Changing an antibody Fv against a Bacillota spore coat protein

The target, a spore coat protein from Bacillota (possibly just one domain of it): MNLSTKEVNYLKDHLSWELAAAKKCYNHGQQCQDQKLSQLLDDIGRMHQENFVDILNYVNQKAKEV

The starting Fv: VH: QVQLVQSGAEVKKPGASVKVSCKASGYTLASLAINWVRQAPGQGLEWIGWIPIYIPLTKYNEKFKGRVTMTRDTSISTAYMELSRLRSDDTAVYYCATEARGKYYVLSYWGQGTLVTVSS VL: DIQMTQSPSSLSASVGDRVTITCKASQNVYSYLAWFQQKPGKAPKALIYSASNLQSGVPSRFSGSGSGTDFTLTISSLQPEDFATYYCQQSYGDSWTFGQGTKLEIK

This is the structural model for those sequences.
């Protein structure tokens, strides 16, 4: 079953949010002086990157099914 | 099942540069990042740095800062590590390695290694 | 950088022995510690993550313990295939660092 135009747009928006969150977490983590906070941001950045990758793979799989 | 396949062995002269490639296949190319680790003959392991696959941010071991550049080409599932101004003590096996999904901070998958020999 | 010091640097043991390898961090790394096994000519193999969690496919005779600065890898009953070099590695600091290694040899 193909994704609707709305569903494609929702996924594009979500991809953008997850990627931006991962970038900010990693960037802010590298700039923190508090090492525990830096590690927490690195943890959170990895979670967002994994979400981004999962959604991207789903979108790519659906594109091949057409 | 992640597989990491590295480019072949290289022989370089002091002052040159080397660029090692690491091609990933399997589900985890969609994974988090490629780490680079080296091991000089008869020596222990030394972490060089980390590059996320989809994020243009890198983290380098300060020892190599200014001499190492890590890049990636997501279209061919390949990461690269370039080390410049080579010295004889850069002779080592260079590995790429990656984390498994949901198992952060442990290098679960390793490439076969690339021997780089620096000699005059 | 966070320094990781392993003890002993080498040891000899017999099949069936219980083996203990320790790793001490120069500062608190919480549970951001992994253990690796490496055989000659091969890439390292992850054994333990987050100080105490067993990697998939690793025999249950391997176990890890500790947190903070003091960590231990234990092999409860040594097998012939366990002769290798073992490394600890911290992932808490800005640069990840490995211990110097512990070579485990057959007696």
């Amino acid at each position: 079953m193909n994704l609707s135009t709305k569903e494609v747009n929702y996924l594009k928006d979500h991809l953008s949010w997850e990627l931006a969150a991962a970038k900010k977490c990693y960037n802010h983590g590298q700039q923190c002086q508090d090492q525990k906070l830096s590690q927490l941001l690195d943890d959170i950045g990895r979670m967002h990157q994994e979400n981004f990758v999962d959604i991207l793979n789903y979108v790519n799989q659906k594109a091949k099914e057409v | 099942q992640v597989q990491l396949v590295q480019s072949g062995a290289e022989v370089k002269k002091p002052g040159a540069s080397v660029k090692v490639s690491c091609k990933a296949s399997g589900y985890t190319l969609a994974s988090l990042a490629i780490n680079w680790v080296r091991q000089a003959p008869g020596q222990g392991l030394e972490w060089i740095g980390w590059i996320p696959i989809y994020i243009p941010l890198t983290k380098y071991n300060e020892k190599f800062k200014g001499r190492v550049t890590m890049t990636r080409d997501t279209s061919i599932s390949t990461a690269y590590m370039e080390l410049s101004r080579l010295r004889s003590d850069d002779t080592a096996v260079y590995y790429c390695a990656t984390e498994a999904r949901g198992k952060y901070y442990v290098l679960s998958y390793w490439g076969q290694g690339t021997l780089v020999t620096v000699s005059s | 950088d966070i320094q990781m010091t392993q003890s002993p640097s080498s040891l000899s043991a017999s099949v069936g022995d219980r083996v203990t390898i320790t790793c001490k961090a120069s500062q608190n790394v919480y549970s951001y510690l992994a253990w690796f096994q490496q055989k000659p000519g091969k890439a390292p193999k992850a054994l333990i993550y987050s100080a105490s969690n067993l990697q998939s496919g690793v025999p249950s005779r391997f176990s890890g313990s500790g947190s903070g600065t003091d960590f231990t890898l234990t092999i409860s009953s040594l097998q012939p295939e366990d002769f290798a070099t073992y490394y600890c590695q911290q992932s808490y600091g800005d640069s990840w660092t490995f211990g110097q290694g512990t070579k485990l040899e057959i007696k």

The site was a helical surface with two main stretches, Leu19 to Gln30 and Gln35 to Leu56. The antibody's CDR-H2 loop lay against the first, around Tyr26, while CDR-H3 and the light chain met the polar residues of the second. Antibody residues carry H: or L: for the heavy or light chain and are numbered sequentially along each chain; residues without a prefix are the target's.

All structures and effects of sequence changes here were inferred by computation, and none was measured. Each candidate was built on and compared with the incumbent, the best design up to that point.

1. L:Tyr32→Gln + L:Gly93→Arg. The tyrosine rested against Gln39 and hydrogen-bonded to Asp43, while the glycine only grazed Gln35. Predicted binding held roughly steady, and the starting design remained the incumbent. L:Gln32 lost the bond and most of the Gln39 contact, but L:Arg93 lay against Gln35. H:Tyr105 also gained packing with Gln39 and lost a bond to Asp42. Gains and losses may have cancelled.

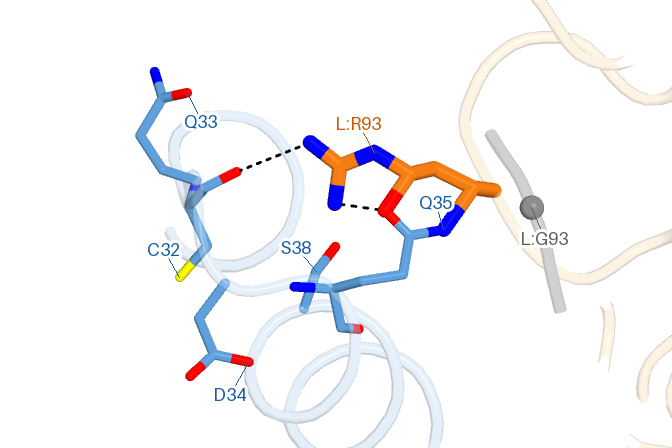
L:Gly93→Arg near target Gln35 and Ser38, with the old side chain in gray, the new one in orange and target residues in blue. Throughout, dashed lines are the polar contacts of just the one model drawn; only those that persist from model to model count as bonds in the text.

2. H:Ile55→Gln. This CDR-H2 isoleucine nestled against Ala22, Lys23 and Tyr26. The candidate was predicted to be far worse than the incumbent and was dropped. It had no reliable binding geometry to inspect. A methyl group, a lysine's hydrocarbon stem and an aromatic ring make a greasy patch, where a polar amide would probably give up water for little in return.

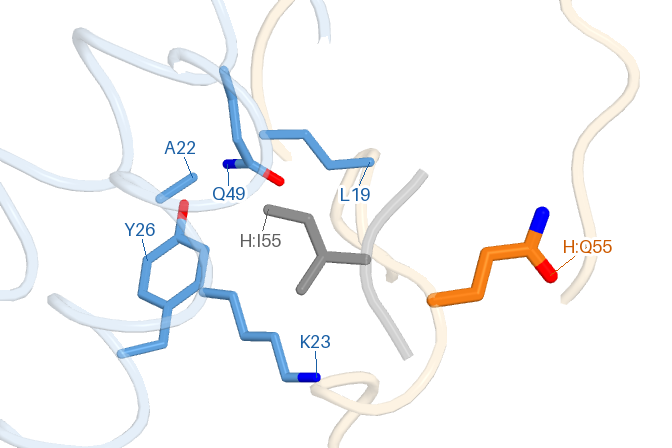
H:Ile55→Gln among target Leu19, Ala22, Lys23, Tyr26 and Gln49.

3. H:Tyr104→Asn + H:Tyr105→Arg. In CDR-H3, H:Tyr104 touched Arg46 and Met47 and hydrogen-bonded to Glu50. H:Tyr105 bonded to Gln39, Asp42 and Asp43 and leaned on Arg46. The target was expected to be bound about as well as by the incumbent, which stayed. H:Asn104 kept only the Arg46 contact. H:Arg105 retained the Gln39 bond and formed salt bridges with both aspartates, but brought its positive charge close to Arg46. That repulsion and the lost contacts plausibly offset the new bridges.

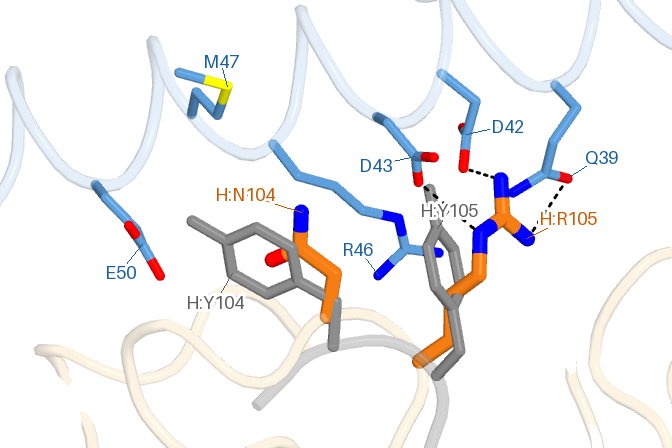
H:Tyr104→Asn + H:Tyr105→Arg with target Gln39, Asp42, Asp43, Arg46, Met47 and Glu50.

4. H:Gly102→Leu. The glycine hydrogen-bonded to Glu50 through its backbone. With leucine there, modelled binding was essentially unaffected, so the change was not kept. The bond survived and the new side chain lay against Glu50. There was evidently room for it, but a charged neighbour probably offered little reward for added hydrocarbon.

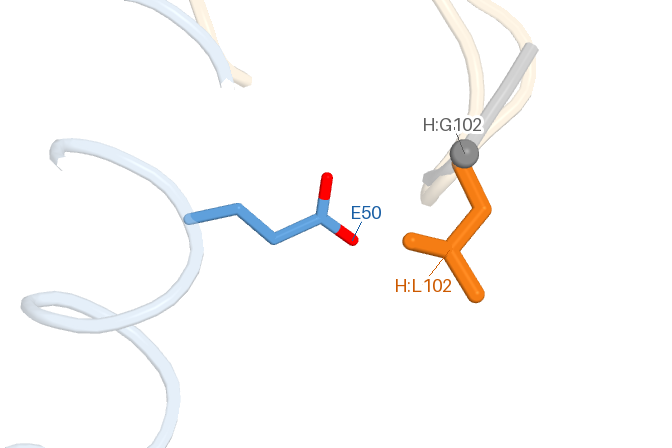
H:Gly102→Leu beside target Glu50.

5. H:Leu32→Asp + L:Tyr32→Ser. The CDR-H1 leucine met Gln49 through packing and a backbone hydrogen bond, and the tyrosine engaged Gln39 and Asp43. Predicted binding deteriorated relative to the incumbent, and both changes were discarded. The complex could not be modelled with confidence. Serine is probably too short to reach the tyrosine's partners, and aspartate may be costly to bury, but either change could have been responsible.

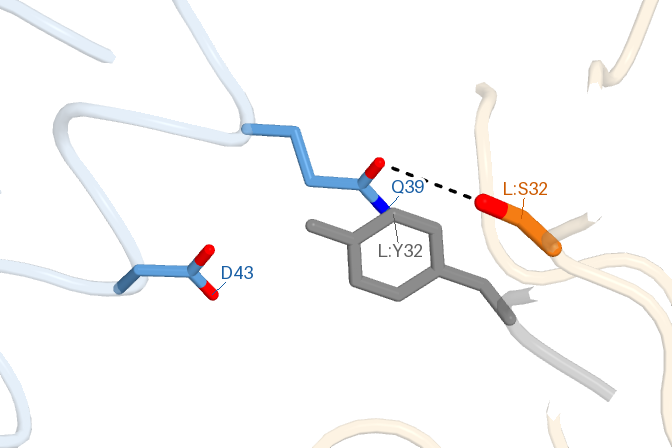
L:Tyr32→Ser near target Gln39 and Asp43.

6. L:Tyr32→Phe + L:Asp94→Asn. The tyrosine supplied the hydrogen bond to Asp43, whereas the aspartate only brushed Gln35. The prediction came out far worse than for the incumbent, which stood. No dependable pose emerged. Phenylalanine lacks the hydroxyl for that bond, yet candidate 1 had lost the bond without much harm. A wholly nonpolar ring may suit Asp43 less than glutamine did, or L:Asp94 may have mattered in a way its contacts did not reveal.

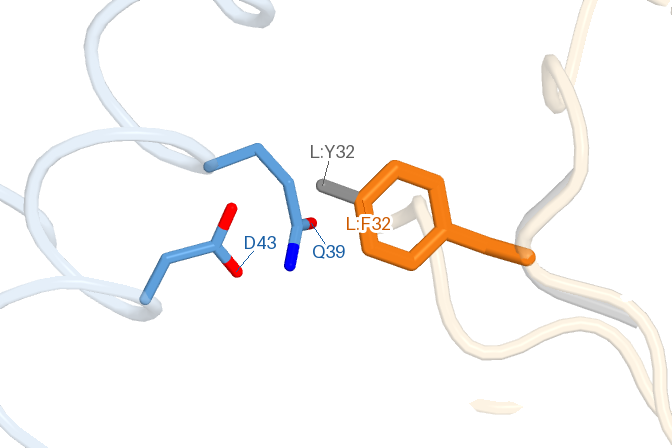
L:Tyr32→Phe, laid onto the earlier design's pose, with target Gln39 and Asp43.

7. H:Pro56→Asp + H:Thr58→Ser. These CDR-H2 residues made only glancing contact, with Lys23 and Gln30 respectively. The target was predicted to be bound better than by the incumbent, and this candidate took over. H:Asp56 still hardly reached Lys23, but the backbone of H:Ser58 bonded to Gln30. Nearby, H:Pro52 gained contact with Tyr26, H:Ile55 with Leu19, and the H:Ile53 backbone bonded to Gln49. The loop seems to have settled more closely onto the target, though neither change can be credited alone.

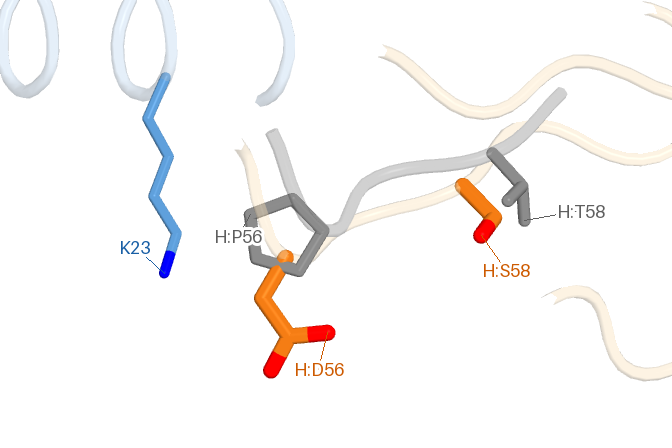
H:Pro56→Asp + H:Thr58→Ser with target Lys23.

8. H:Pro52→Tyr + H:Ile53→Leu. The proline now sat against Tyr26, and the isoleucine's backbone bonded to Gln49. Making these changes was predicted to compromise binding severely, so they were rejected. The modelled placement was too uncertain to read. A bulky ring replacing a compact proline might crowd Tyr26 or reshape the loop, although a contribution from the leucine cannot be excluded.

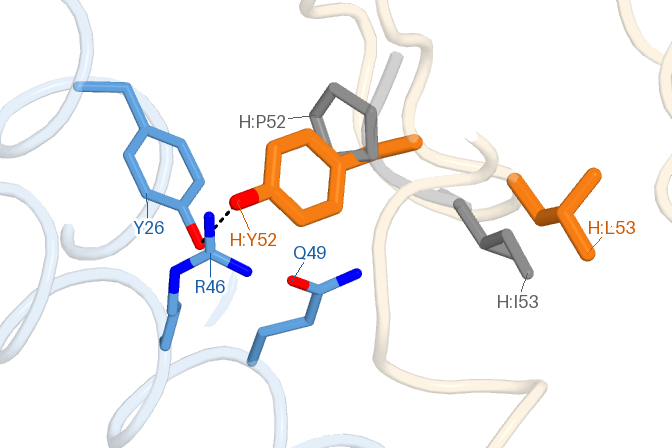
H:Pro52→Tyr + H:Ile53→Leu near target Tyr26, Arg46 and Gln49.

9. H:Trp50→Leu + H:Tyr105→His. The tryptophan touched Tyr26 and Arg46, and the tyrosine lay against Arg46 while bonding to Gln39 and Asp43. Computed binding fell far below that of the incumbent, which was retained. No trustworthy complex resulted. Leucine offers less surface than tryptophan, and histidine has less reach than either tyrosine or the arginine tolerated in candidate 3, so both sides of Arg46 may have lost support.

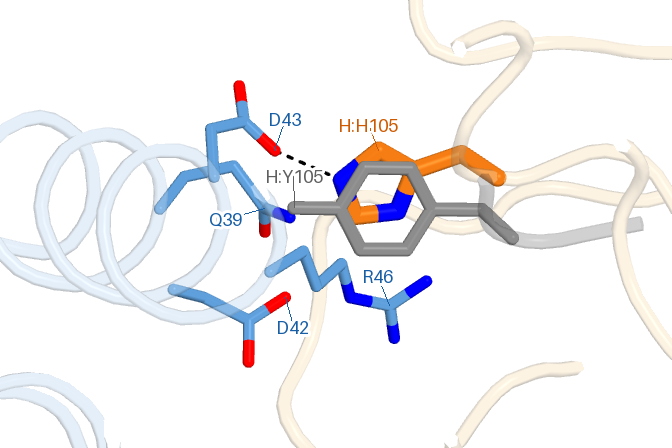
H:Tyr105→His with target Gln39, Asp42, Asp43 and Arg46.

10. H:Ala33→Ile. This small CDR-H1 residue had no consistent contact with the target. The candidate was predicted to be better and became the incumbent. H:Ile33 reached Arg46, while H:Leu32 gave up its contacts with Arg46 and Gln49. The H:Ser31 backbone bonded to Gln49 instead, and H:Lys59 gained a salt bridge with Asp42. The larger, branched side chain likely filled spare room beside the arginine and shifted the fit around it.

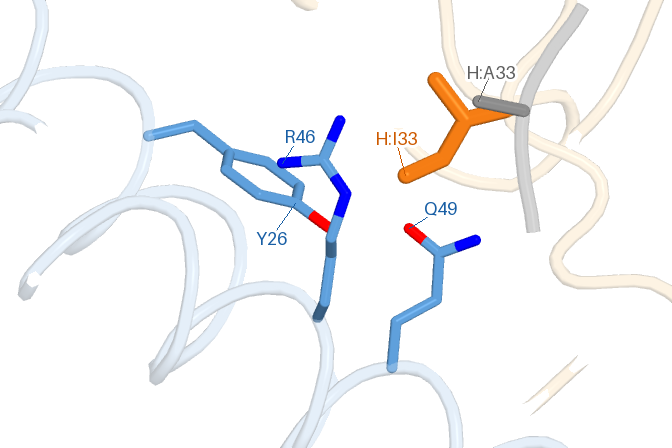
H:Ala33→Ile near target Tyr26, Arg46 and Gln49.

11. H:Arg101→Glu + L:Tyr92→Ile. The arginine lay along Glu50 and formed a salt bridge with Asp54, and the CDR-L3 tyrosine covered Gln35 and Gln39. The target was expected to be bound far more poorly than by the incumbent, so neither change went forward. The pose was unresolved. Glutamate would probably be repelled by the two acidic residues, and isoleucine lacks the tyrosine's broad ring, but the two effects could not be separated.

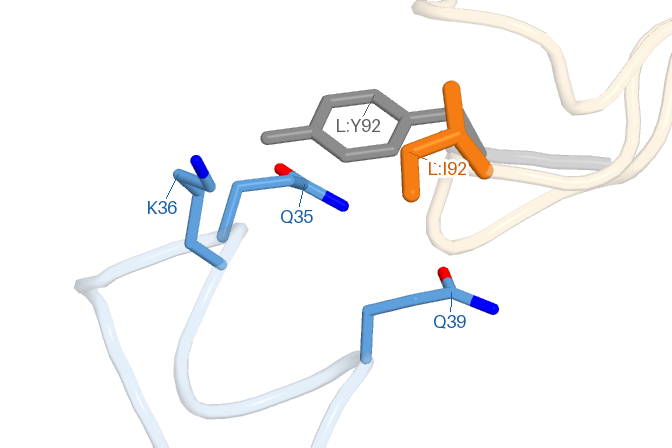
L:Tyr92→Ile, laid onto the earlier design's pose, with target Gln35, Lys36 and Gln39.

12. H:Leu57→Ala + H:Arg101→Met. The leucine touched Tyr26 and Asn27, and the arginine still engaged Glu50 and Asp54. Together these changes were predicted to improve binding, giving a new incumbent. H:Ala57 kept the Tyr26 contact, and H:Met101 traded the salt bridge for packing against Val53 while staying beside Glu50. H:Ala30 gained contacts with Gln49 and Phe52, and H:Asp56 closed on Lys23. Meanwhile H:Tyr54 left Phe52 and Leu56, and H:Tyr104 lost its Glu50 bond. Methionine's flexible, nonpolar chain may suit Val53, and alanine may have let CDR-H2 reseat. Whichever helped, the Asp54 bridge was dispensable in this combination.

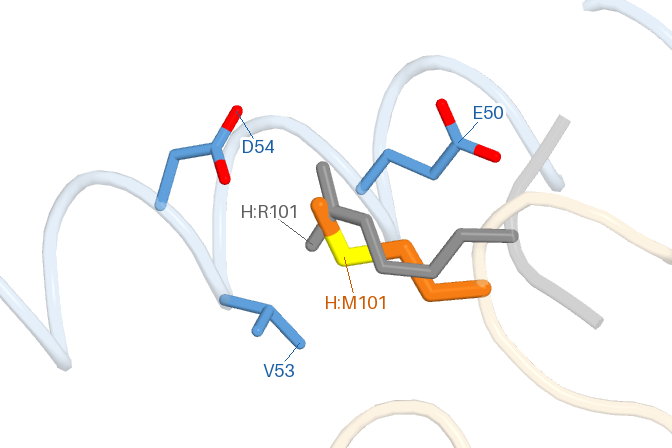
H:Arg101→Met with target Glu50, Val53 and Asp54.

13. H:Pro52→Ser + L:Ser91→Asp. The proline rested on Tyr26, and the serine only skimmed Gln39. Predicted binding deteriorated sharply, leaving the incumbent in place. Again there was no credible pose. With both a large and a small replacement faring badly, the proline's shape or rigidity may matter. Each came with a second change, however, and here the added negative charge could also have hurt.

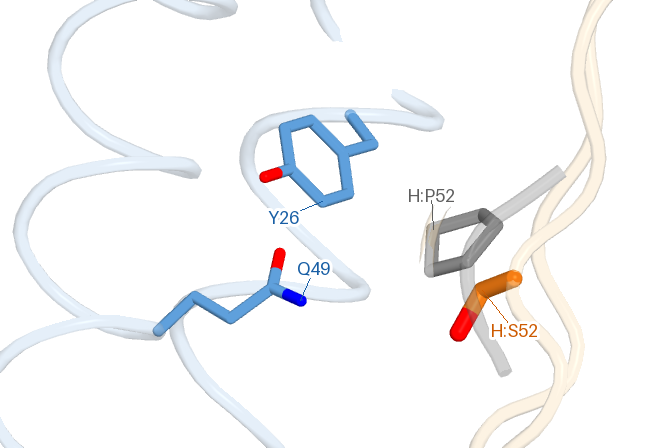
H:Pro52→Ser, laid onto the earlier design's pose, near target Tyr26 and Gln49.

14. H:Asp56→His. By now the aspartate both touched Lys23 and formed a salt bridge with it. The prediction was about equivalent to that for the incumbent, so the aspartate stayed. Histidine kept the contact without the bridge, suggesting that this charge pair contributed little.

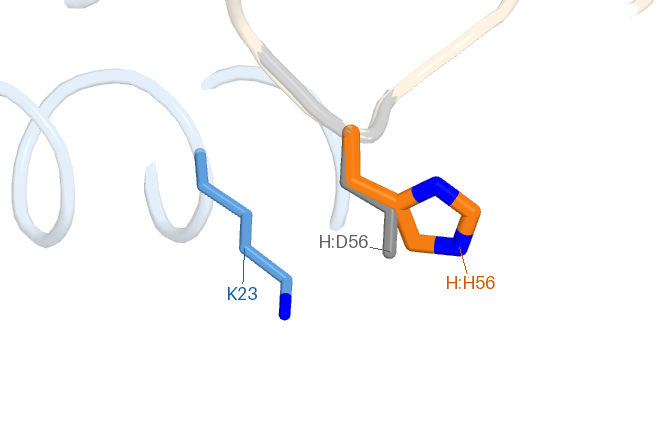
H:Asp56→His beside target Lys23.

15. L:Tyr30→Phe. This CDR-L1 ring lay against Lys36. The target was expected to be bound about as well as by the incumbent, which was kept. Phenylalanine only just reached Lys36, while H:Thr28 gained packing with Val53 and H:Tyr105 with Asp43. The hydroxyl appeared to matter little.

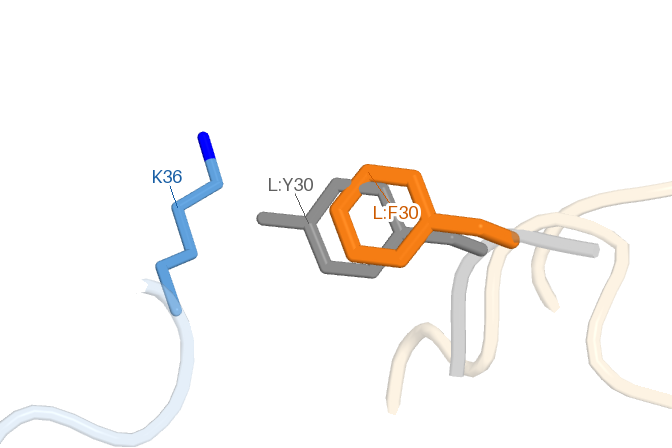
L:Tyr30→Phe beside target Lys36.

The best design overall was candidate 12, with a confidently modelled interface and far better predicted binding than the start. It carried H:Ala33→Ile + H:Pro56→Asp + H:Leu57→Ala + H:Thr58→Ser + H:Arg101→Met, with the light chain unchanged.

Its sequence: VH: QVQLVQSGAEVKKPGASVKVSCKASGYTLASLIINWVRQAPGQGLEWIGWIPIYIDASKYNEKFKGRVTMTRDTSISTAYMELSRLRSDDTAVYYCATEAMGKYYVLSYWGQGTLVTVSS VL: DIQMTQSPSSLSASVGDRVTITCKASQNVYSYLAWFQQKPGKAPKALIYSASNLQSGVPSRFSGSGSGTDFTLTISSLQPEDFATYYCQQSYGDSWTFGQGTKLEIK

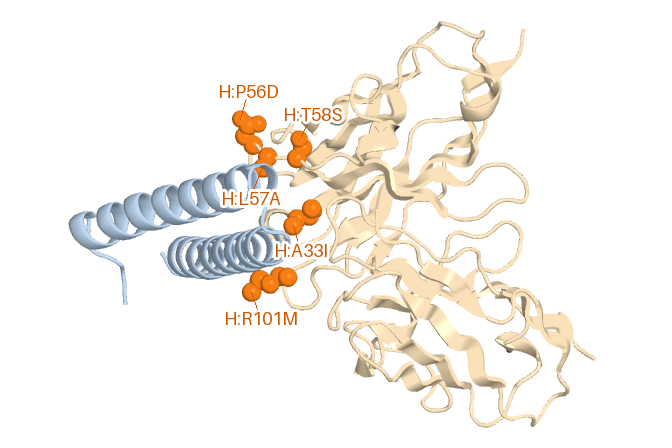
The whole final complex, with the target in pale blue, the binder in pale orange and side chains that differ from the start as orange spheres.

For this target, the predictions favor nonpolar packing in two places. One is the patch of Leu19, Ala22, Lys23 and Tyr26, served by H:Ile55, with H:Trp50 and H:Pro52 also against Tyr26. The other is beside Arg46, where isoleucine outdid alanine at H:33. The single changes at H:55 and H:33 give the clearest evidence for both.

Around Gln39, Asp42 and Asp43, they favor long side chains that can hydrogen-bond, such as H:Tyr105 and L:Tyr32. Backbone bonds to Gln30, Gln49 and Glu50 complete the interface, along with salt bridges from H:Glu99 to Arg46 and H:Lys59 to Asp42. Methionine at H:101 and small residues at H:57 and H:58 belonged to favorable pairs, while H:56, H:102 and L:30 each tolerated an alternative.

The predictions argue most directly against a polar amide at H:55. Less certainly, since these changes came in pairs, they discourage replacing H:Pro52, shrinking H:Trp50, H:Tyr105 or L:Tyr92, putting serine or phenylalanine at L:32, and placing an acid at H:32, at L:91, or at H:101 opposite Glu50 and Asp54.